Mutations in an antibody Fv designed against a Tieghemiomyces parasiticus protein

The target was the ribosomal protein/NADH dehydrogenase domain-containing protein of Tieghemiomyces parasiticus.

Target sequence: MSLPLRVQKVVKNLITGPGAVALPKRVAEIAVQFPKKGGNITAKQFAETIVPRLQFSNPQVHFSVGRLGTGWDEGINVVFDDATQANIPVGDGNLEEVYKNFTEAVAEGPAPST

Starting Fv, numbered sequentially along each chain: VH: DVQLQESGPSLVKPSQTLSLTCSVTGDIIYYNYWSWIRKFPGNRLEYMGYVYYVFMTYYNPSLKSRISITRDTSKNQYYLDLNSVTTEDTATYYCANIPGAYWGQGTLVTVSA VL: DIVLTQSPATLSVTPGNSVSLSCRASQSISSRLHWYQQKSHESPRLLIKYGKLLESGIPSRFRGRGRGTRFRLSINSVETEDFGMYFCQQTDNYHRTFGGGTKLEIK

Structure prediction before any mutation:
């Protein structure tokens, strides 16, 4: 059984490029939040291009994309499996810079307790 | 503010297919895992499965030969089909984002001759 | 399958007193455990994500704790609006199992 051609193209876009990676096992949730108006275009680009690839490769991670007012800070929010959190602000950075900061944040994780 | 609403028949005869629709409105949460859950008489919750994107699904093994969960992105809807129902499938059916705050109101489906 | 066992099955309490509900997982689920409240004729309401993260809009008298296989939901000074069913749910695997529930009722 073959998928329709349009679906085949969608799958190819999901398995290649930034975001088509396995996340560390300790990542539990990713929430991308941006304002309703005058929103940062980079956060929207992250949600539209990076998140689908991450979801496809990491079905155990919960994802949400939404507007502010849901208890999340603006930007990329990560919840780890020990319930600690990180926020990657988007600021005026471009998608490549934000993705790099995101990958560094999930690789390092929260500092251990002393 | 996202709203989910289940729709479909409230009465289905044994051996028929139970078909439900979940409609999503409001601020849209793209690329989420949309789930079906049911609550039996006696307050037991059962996770039935999810659909993600075009072909990624998970089905509860106890249902896998009878269940189909599909999505129509152009209508912002997703669907539950449960084949060959019996009276044991009588339950309130919910669509939801799991883990999450977005649940439909639930629809009671009775399977009776 | 990951089995979640909630105890007690029923908990009777006088408003104003504090209670603690338990959820035990058959294997470690790290902190991937969530708590819901469901009142009669309502949909489940998410209270706590990931063992201890209080959902926006949920009163601070609700507190979650635990990691691994043992989790607890505490309610300080129970109010009349708190009576109902409480469910735990895990998301450590695709099955996303629910516990059997604890009924919180007035004593």
């Amino acid at each position: 059984m073959s998928l329709p051609l349009r679906v085949q193209k969608v799958v190819k876009n999901l398995i290649t490029g930034p975001g088509a990676v396995a996340l560390p096992k300790r990542v539990a949730e990713i929430a991308v939040q941006f304002p309703k108006k005058g929103g940062n275009i980079t956060a929207k680009q992250f949600a539209e291009t990076i998140v689908p690839r991450l979801q496809f490769s990491n079905p155990q991670v919960h994802f949400s994309v939404g507007r502010l007012g849901t208890g999340w800070d603006e930007g990329i929010n990560v919840v780890f499996d020990d319930a600690t959190q990180a926020n990657i602000p988007v600021g005026d950075g471009n998608l490549e810079e934000v993705y790099k900061n995101f990958t560094e944040a999930v690789a390092e994780g929260p500092a251990p307790s002393t | 503010d996202v709203q989910l609403q289940e729709s479909g028949p409230s009465l289905v005869k044994p051996s028929q297919t139970l078909s439900l629709t979940c409609s999503v409105t409001g601020d849209i949460i793209y690329y989420n895992y949309w789930s079906w859950i049911r609550k039996f008489p006696g307050n037991r919750l059962e996770y039935m499965g999810y659909v993600y994107y075009v072909f990624m699904t998970y089905y509860n093994p106890s249902l896998k030969s009878r269940i189909s969960i599909t999505r129509d992105t152009s209508k912002n809807q997703y669907y539950l089909d449960l084949n060959s129902v019996t009276t044991e499938d009588t339950a309130t059916y919910y669509c939801a984002n799991i883990p999450g705050a977005y649940w439909g109101q639930g629809t009671l489906v009775t399977v009776s001759a | 399958d990951i089995v979640l066992t909630q105890s007690p099955a029923t908990l009777s309490v006088t408003p104003g007193n504090s209670v603690s509900l338990s959820c035990r997982a058959s294997q470690s689920i790290s902190s991937r455990l969530h708590w819901y409240q469901q009142k009669s004729h309502e949909s489940p309401r998410l209270l706590i994500k990931y063992g201890k993260l209080l959902e926006s809009g949920i009163p601070s008298r609700f507190r979650g704790r635990g990691r691994g296989t043992r989790f607890r939901l505490s309610i300080n000074s129970v109010e009349t609006e708190d009576f109902g069913m409480y469910f735990c749910q895990q998301t450590d695997n695709y099955h996303r199992t629910f516990g059997g529930g604890t009924k919180l009722e007035i004593k």

All structures and all gains or losses in binding were computed predictions, and none was checked by experiment.

(1) VH Y33E replaced a CDR-H1 tyrosine that hydrogen-bonded to the backbone of target Gln55. The modelled interface was about as good as before, and the starting design remained the running best. Glu33 made no stable contact with the target, suggesting that the tyrosine's hydrogen bond contributed little in this design.

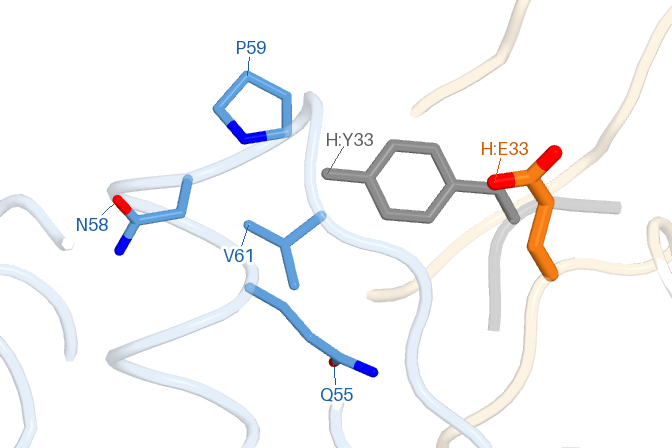
VH Y33E, with the old side chain in gray, the new one in orange, and target Gln55, Asn58, Pro59 and Val61 in blue. Throughout, dashed lines are the polar contacts of just the one model drawn; the discussion ignores those that don't recur across predictions.

(2) VH Y50K + VL K52R changed a CDR-H2 tyrosine that grazed target Pro59 and a CDR-L2 lysine that lay against target Ala83. The mutant was a better predicted binder and became the running best. VH Lys50 remained marginal, whereas VL Arg52 kept the Ala83 contact and hydrogen-bonded to the backbone of target Asp82. Nearby, VL Arg32 gained a salt bridge to target Asp81. The guanidinium group of Arg52 may have helped secure this acidic loop, although neither mutation was tested alone.

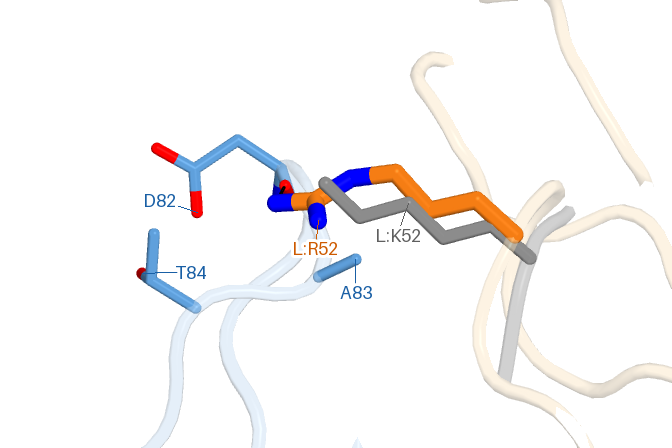
VL K52R beside target Asp82, Ala83 and Thr84.

(3) In VH N32D + VL L53A, the CDR-H1 asparagine had touched target Val65 and hydrogen-bonded to its backbone, and the CDR-L2 leucine had rested on target Ala83 and Gln85. This was a far poorer predicted binder and was discarded. It could not be placed reliably on the target, so no new contacts could be assigned. Loss of the amide's hydrogen-bond donor, the leucine's nonpolar bulk or both may have been responsible.

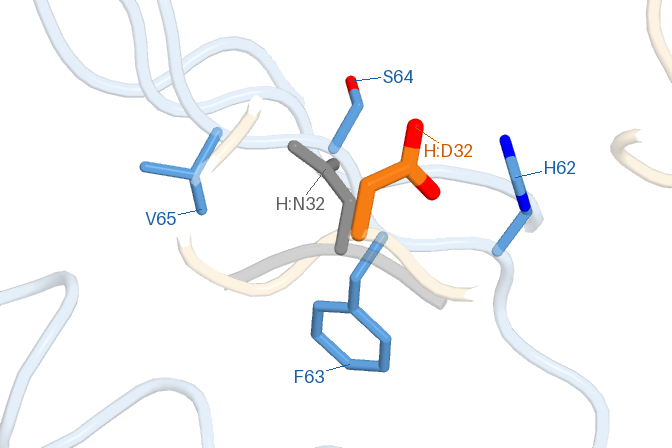
VH N32D with target residues His62 to Val65.

(4) VH Y53L + VL Y94L replaced two tyrosines, one in CDR-H2 against target Leu14 and Pro52, the other in CDR-L3 against target Pro59 and Gln60. The modelled interface improved, and both mutations entered the running best. VH Leu53 lay against target Pro52, Gln55 and Phe56, while VL Leu94 kept its predecessor's partners. VH Tyr30, Tyr31 and Phe55 gained contacts with target Glu48, Pro52 and Phe56, respectively. Smaller side chains may have let the VH loops settle against this helical surface, but the two effects were not separated.

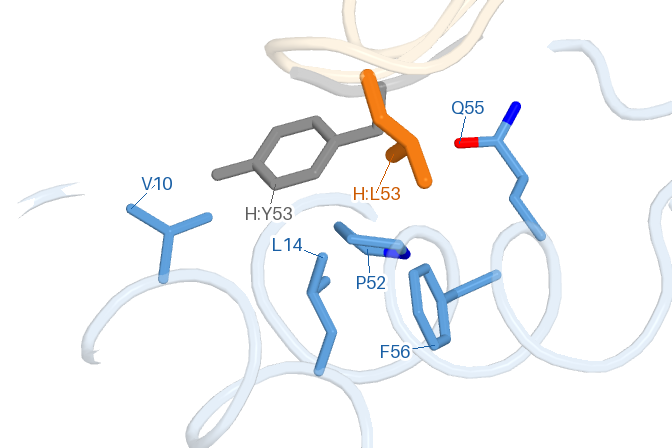
VH Y53L among target Val10, Leu14, Pro52, Gln55 and Phe56.

(5) VH Y30F + VL N93V altered a CDR-H1 tyrosine in contact with target Glu48 and Val65 and a CDR-L3 asparagine that brushed target Gln60. Predicted binding was essentially unchanged, and the pair was not kept. Neither new residue engaged the target consistently, while VL Ser56 gained a hydrogen bond to target Thr70. The lost contacts were presumably minor or offset by this bond.

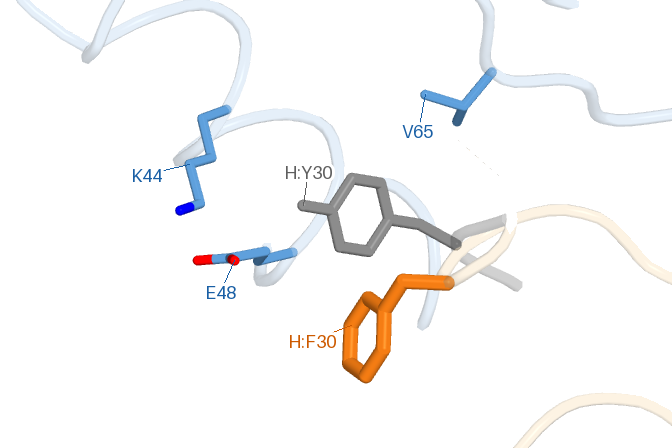
VH Y30F near target Lys44, Glu48 and Val65.

(6) VH L53Y + VL L53T restored tyrosine where the VH leucine met target Pro52, Gln55 and Phe56, and put threonine where the VL leucine met target Ala83 and Gln85. The modelled interface deteriorated sharply, and both leucines were retained. No dependable binding orientation emerged. Because earlier designs had accommodated VH Tyr53, suspicion fell on shortening VL Leu53, a feature shared with mutant 3 but isolated in neither.

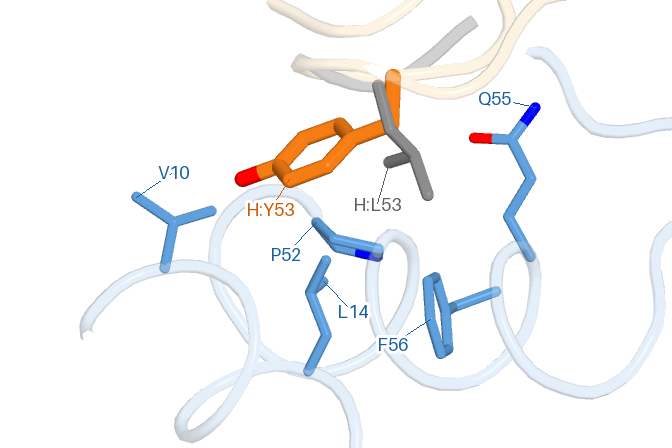
VH L53Y with target Val10, Leu14, Pro52, Gln55 and Phe56.

(7) VH Y52N replaced a CDR-H2 tyrosine that only skimmed target Gln55 and Pro59. The result was a better predicted binder, which became the running best. Asn52 itself made only slight contact with Gln55, but VH Val54 now packed against target Leu14, Pro52 and Phe56, while VH Tyr30, Tyr31 and Leu53 gave up some packing. Removing a bulky, little-used ring probably allowed the loop to seat its valine on this hydrophobic patch.

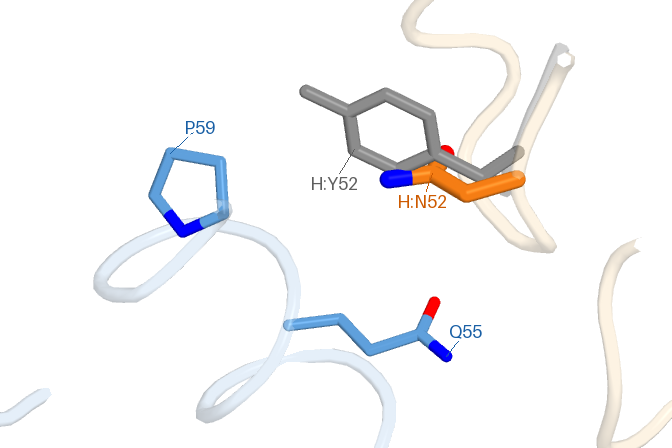
VH Y52N beside target Gln55 and Pro59.

(8) VH G100R put a long, charged side chain on a CDR-H3 glycine that had no persistent target contact. The modelled interface deteriorated, so glycine was kept. Arg100 reached target Ser64, but the backbone hydrogen bond from VH Pro99 to target His62 disappeared. The added bulk may have shifted the loop away from this target strand.

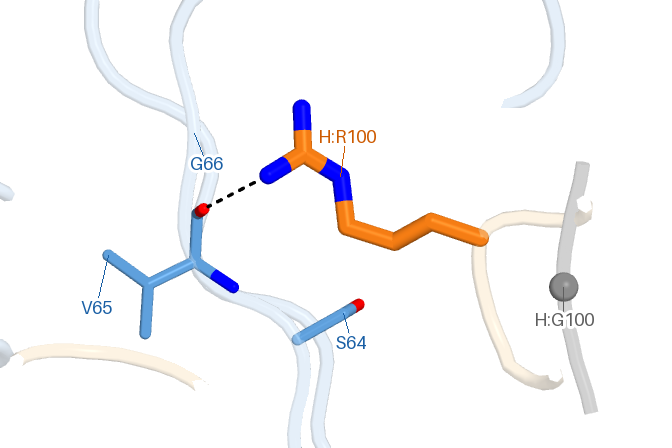
VH G100R with target Ser64, Val65 and Gly66.

(9) VL S31A removed the hydroxyl of a CDR-L1 serine that touched target Asp82 and bonded to the backbone of target Asp81 through both its side chain and its main chain. The mutant was a comparable predicted binder and was not adopted. Ala31 preserved the main-chain bond and the Asp82 contact, so the hydroxyl appeared dispensable.

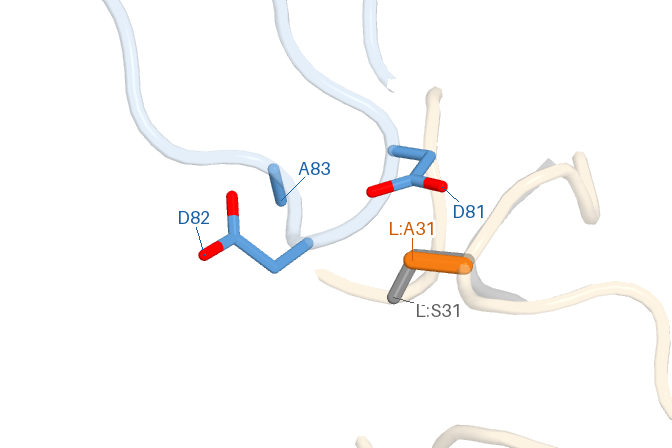
VL S31A beside target Asp81, Asp82 and Ala83.

(10) VH Y33E+P99T changed the CDR-H1 tyrosine, which by now lay against target Gln55 and bonded to the backbone of target Phe63, and the CDR-H3 proline that held target His62 through packing and a backbone hydrogen bond. Predicted binding hardly moved, and the running best stood. Glu33 kept the Phe63 bond, but Thr99 made only glancing contacts. VH Ile98 lost its backbone bond to His62, although it and VL Thr91 now packed against that histidine, perhaps in compensation.

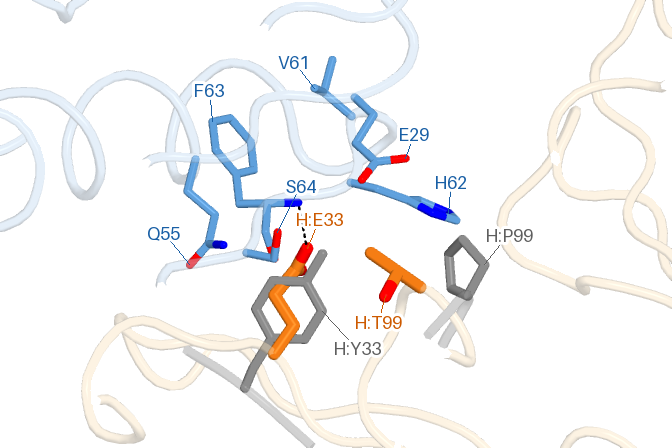
VH Y33E+P99T with target Glu29, Gln55 and Val61 to Ser64.

(11) VL L53F enlarged the CDR-L2 leucine that spanned target Ala83 and Gln85. This gave a poorer predicted binder, which was set aside. Phe53 retained only the Ala83 contact, and neighboring VL Arg52 lost its hydrogen bond to the backbone of target Asp82. The rigid ring probably fitted this strand less well, implying that shape mattered as well as hydrophobicity.

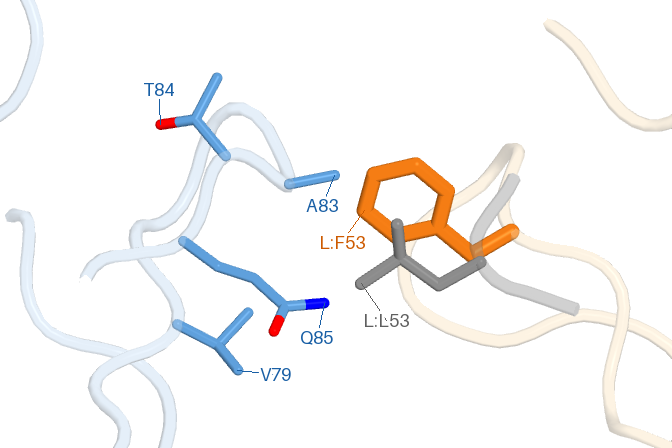
VL L53F near target Val79, Ala83, Thr84 and Gln85.

(12) VH Y33W+L53D replaced the tyrosine that engaged target Gln55 and Phe63 and the leucine that rested on target Pro52. The modelled interface deteriorated, and neither mutation was kept. Trp33 instead lay against target Pro59 and bonded to its backbone, Asp53 scarcely reached Gln55, and VH Tyr31 lost its packing against target Ala47, Glu48 and Val65. The larger ring may have displaced CDR-H1, or the carboxylate may have suited the nonpolar patch poorly.

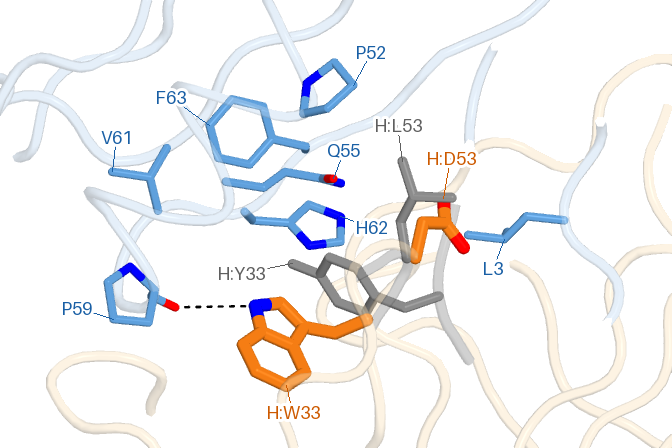
VH Y33W+L53D with target residues including Pro52, Gln55, Pro59 and Phe63.

(13) VL R32I replaced a CDR-L1 arginine that formed a salt bridge with target Asp81 and a hydrogen bond to the backbone of target Lys25. The modelled interface held roughly level, and arginine stayed. Ile32 lost both polar interactions and simply leaned on Asp81. Those bonds may have been worth little once the cost of desolvating the charges was paid.

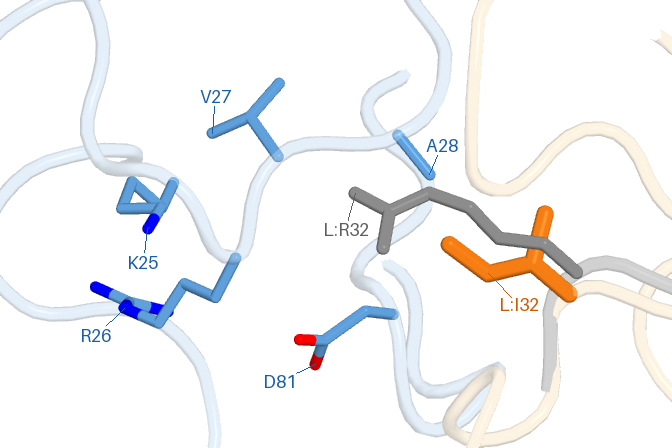
VL R32I with target Lys25 to Ala28 and Asp81.

(14) VH I98H + VL S31N changed a CDR-H3 isoleucine whose backbone bonded to target His62 and the CDR-L1 serine that engaged target Asp81 and Asp82. The mutant was a much poorer predicted binder and was dropped. Its position on the target was too uncertain for contacts to explain the result. Both sites had made main-chain hydrogen bonds, and such close approaches might leave little room for differently shaped side chains.

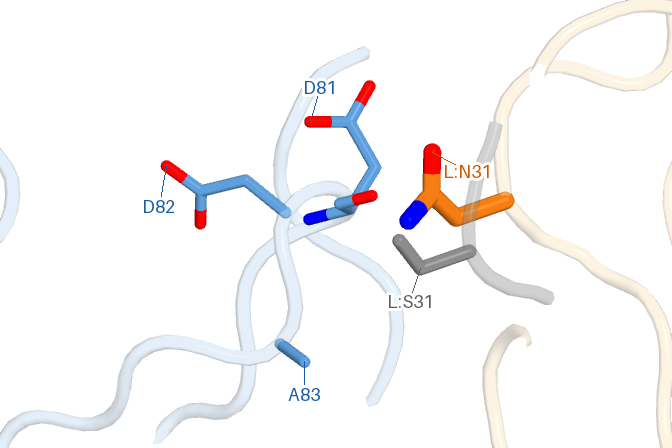
VL S31N beside target Asp81, Asp82 and Ala83.

(15) VH K50I + VL Y50L replaced the lysine at the fringe of target Pro59 and a CDR-L2 tyrosine that covered target Ala28, Glu29, Val79 and Ala83 and hydrogen-bonded to Glu29. The modelled interface deteriorated greatly, leaving the running best in place. VH Ile50 had no lasting contact, and VL Leu50 reached only Ala28 and Val79. VL Ser30 lost its packing and Ser31 its main-chain bond with target Asp81, although VL Arg67 gained bonds to that residue. Loss of the tyrosine's ring and hydroxyl seemed the likelier cause, but was not tested alone.

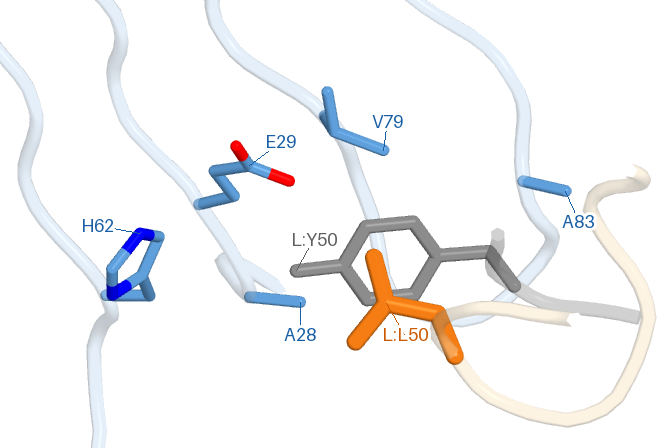
VL Y50L among target Ala28, Glu29, His62, Val79 and Ala83.

(16) VL Y50D+R96Y changed the same tyrosine, with its packing and its bond to target Glu29, and a CDR-L3 arginine that lightly touched target Gln60. A far poorer predicted binder resulted, and it was rejected. Asp50 kept only the packing against target Val79 and brought its negative charge close to Glu29, while Tyr96 found no regular partner. Charge repulsion and lost packing were plausible causes, although R96Y could have contributed.

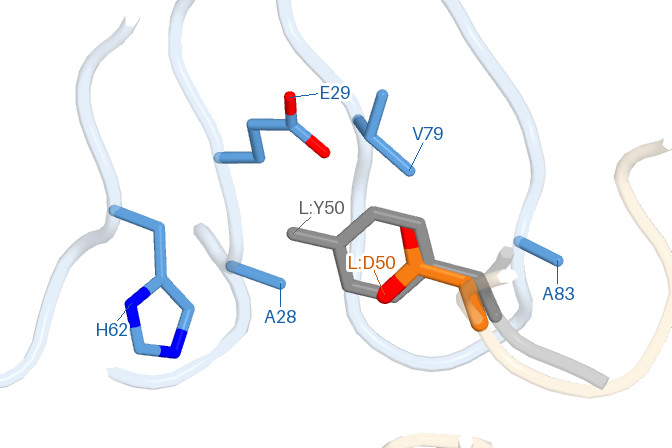
VL Y50D among target Ala28, Glu29, His62, Val79 and Ala83.

(17) VH Y33F+P99I removed the hydroxyl of the tyrosine bonded to the backbone of target Phe63 and replaced the proline that held target His62. The modelled interface deteriorated, and the pair was not carried forward. Phe33 lay against target Gln55 and Phe63, and Ile99 against His62, but both hydrogen bonds were gone. Mutant 10 had kept the Phe63 bond and fared better, suggesting that packing alone did not replace polar contact with this strand.

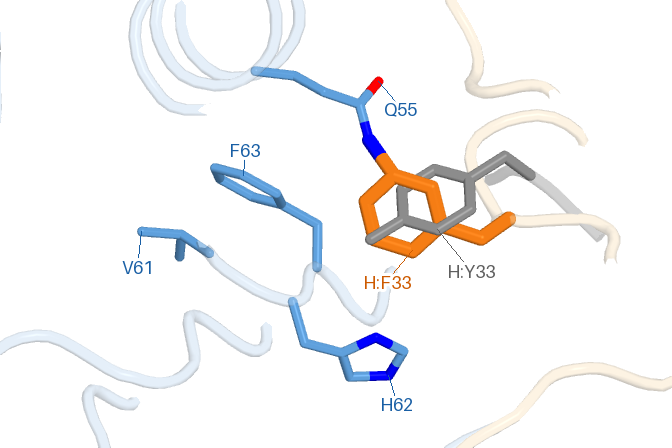
VH Y33F with target Gln55, Val61, His62 and Phe63.

(18) VH N32L replaced the CDR-H1 asparagine that touched target Val65 and bonded to its backbone. Predicted binding was about the same, and asparagine was retained. Leu32 lost the hydrogen bond but packed against target Ser64 and Val65, and VH Leu53 gained contact with target Val7. The extra packing may have balanced the loss.

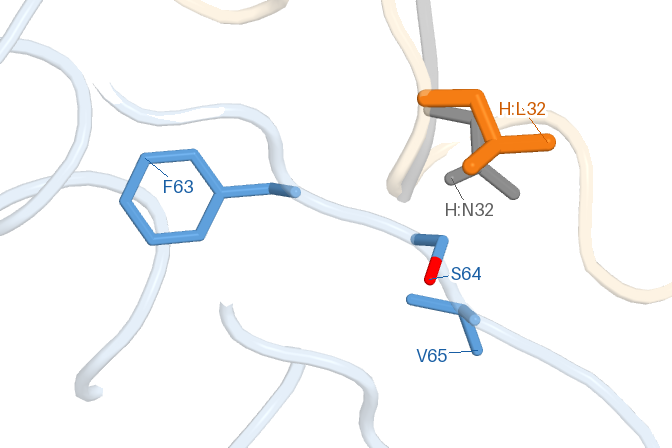
VH N32L beside target Phe63, Ser64 and Val65.

The best design overall was mutant 7, which carried VH Y50K+Y52N+Y53L and VL K52R+Y94L. It was a far better predicted binder than the starting Fv, and its interface was modelled with confidence.

Final sequence: VH: DVQLQESGPSLVKPSQTLSLTCSVTGDIIYYNYWSWIRKFPGNRLEYMGKVNLVFMTYYNPSLKSRISITRDTSKNQYYLDLNSVTTEDTATYYCANIPGAYWGQGTLVTVSA VL: DIVLTQSPATLSVTPGNSVSLSCRASQSISSRLHWYQQKSHESPRLLIKYGRLLESGIPSRFRGRGRGTRFRLSINSVETEDFGMYFCQQTDNLHRTFGGGTKLEIK

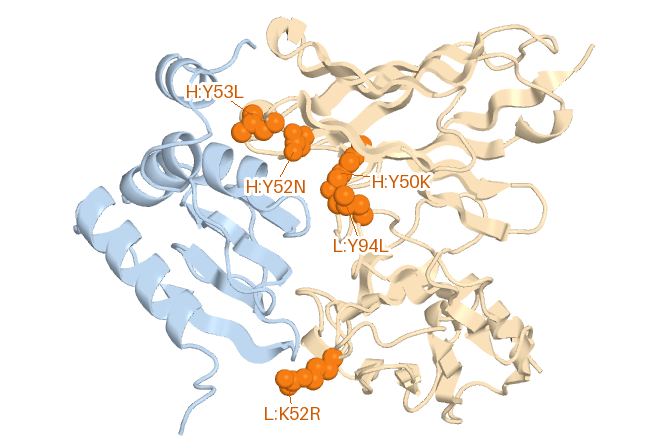
The final complex, with the target in pale blue, the Fv in pale orange and the side chains that differ from the start as orange spheres.

In VL, the predictions favored a tyrosine at position 50 to cover target Ala28, Val79 and Ala83 and bond to Glu29, and a leucine at 53 across target Ala83 and Gln85. Arginine at VL 52, gained as one of a pair, and a small serine or alanine at VL 31 suited the target Asp81–Asp82 loop. In VH, they favored a compact CDR-H2, with Asn52 beside aliphatic Leu53 and Val54 on the patch formed by target Leu14, Pro52 and Phe56. The target strand from His62 to Val65 was held by VH Asn32, Tyr33, Ile98 and Pro99, where a hydrogen-bonding side chain at 33 appeared useful and leucine was tolerated at 32.

The clearest changes to avoid, each tested alone, were arginine at VH 100 and phenylalanine at VL 53. Paired mutations argued, with less certain attribution, against shortening VL Leu53, replacing VL Tyr50, placing aspartate at VH 53, or combining VH His98 with VL Asn31. The salt bridge of VL Arg32 and the hydroxyl of VL Ser31 could each be given up with little change in predicted binding.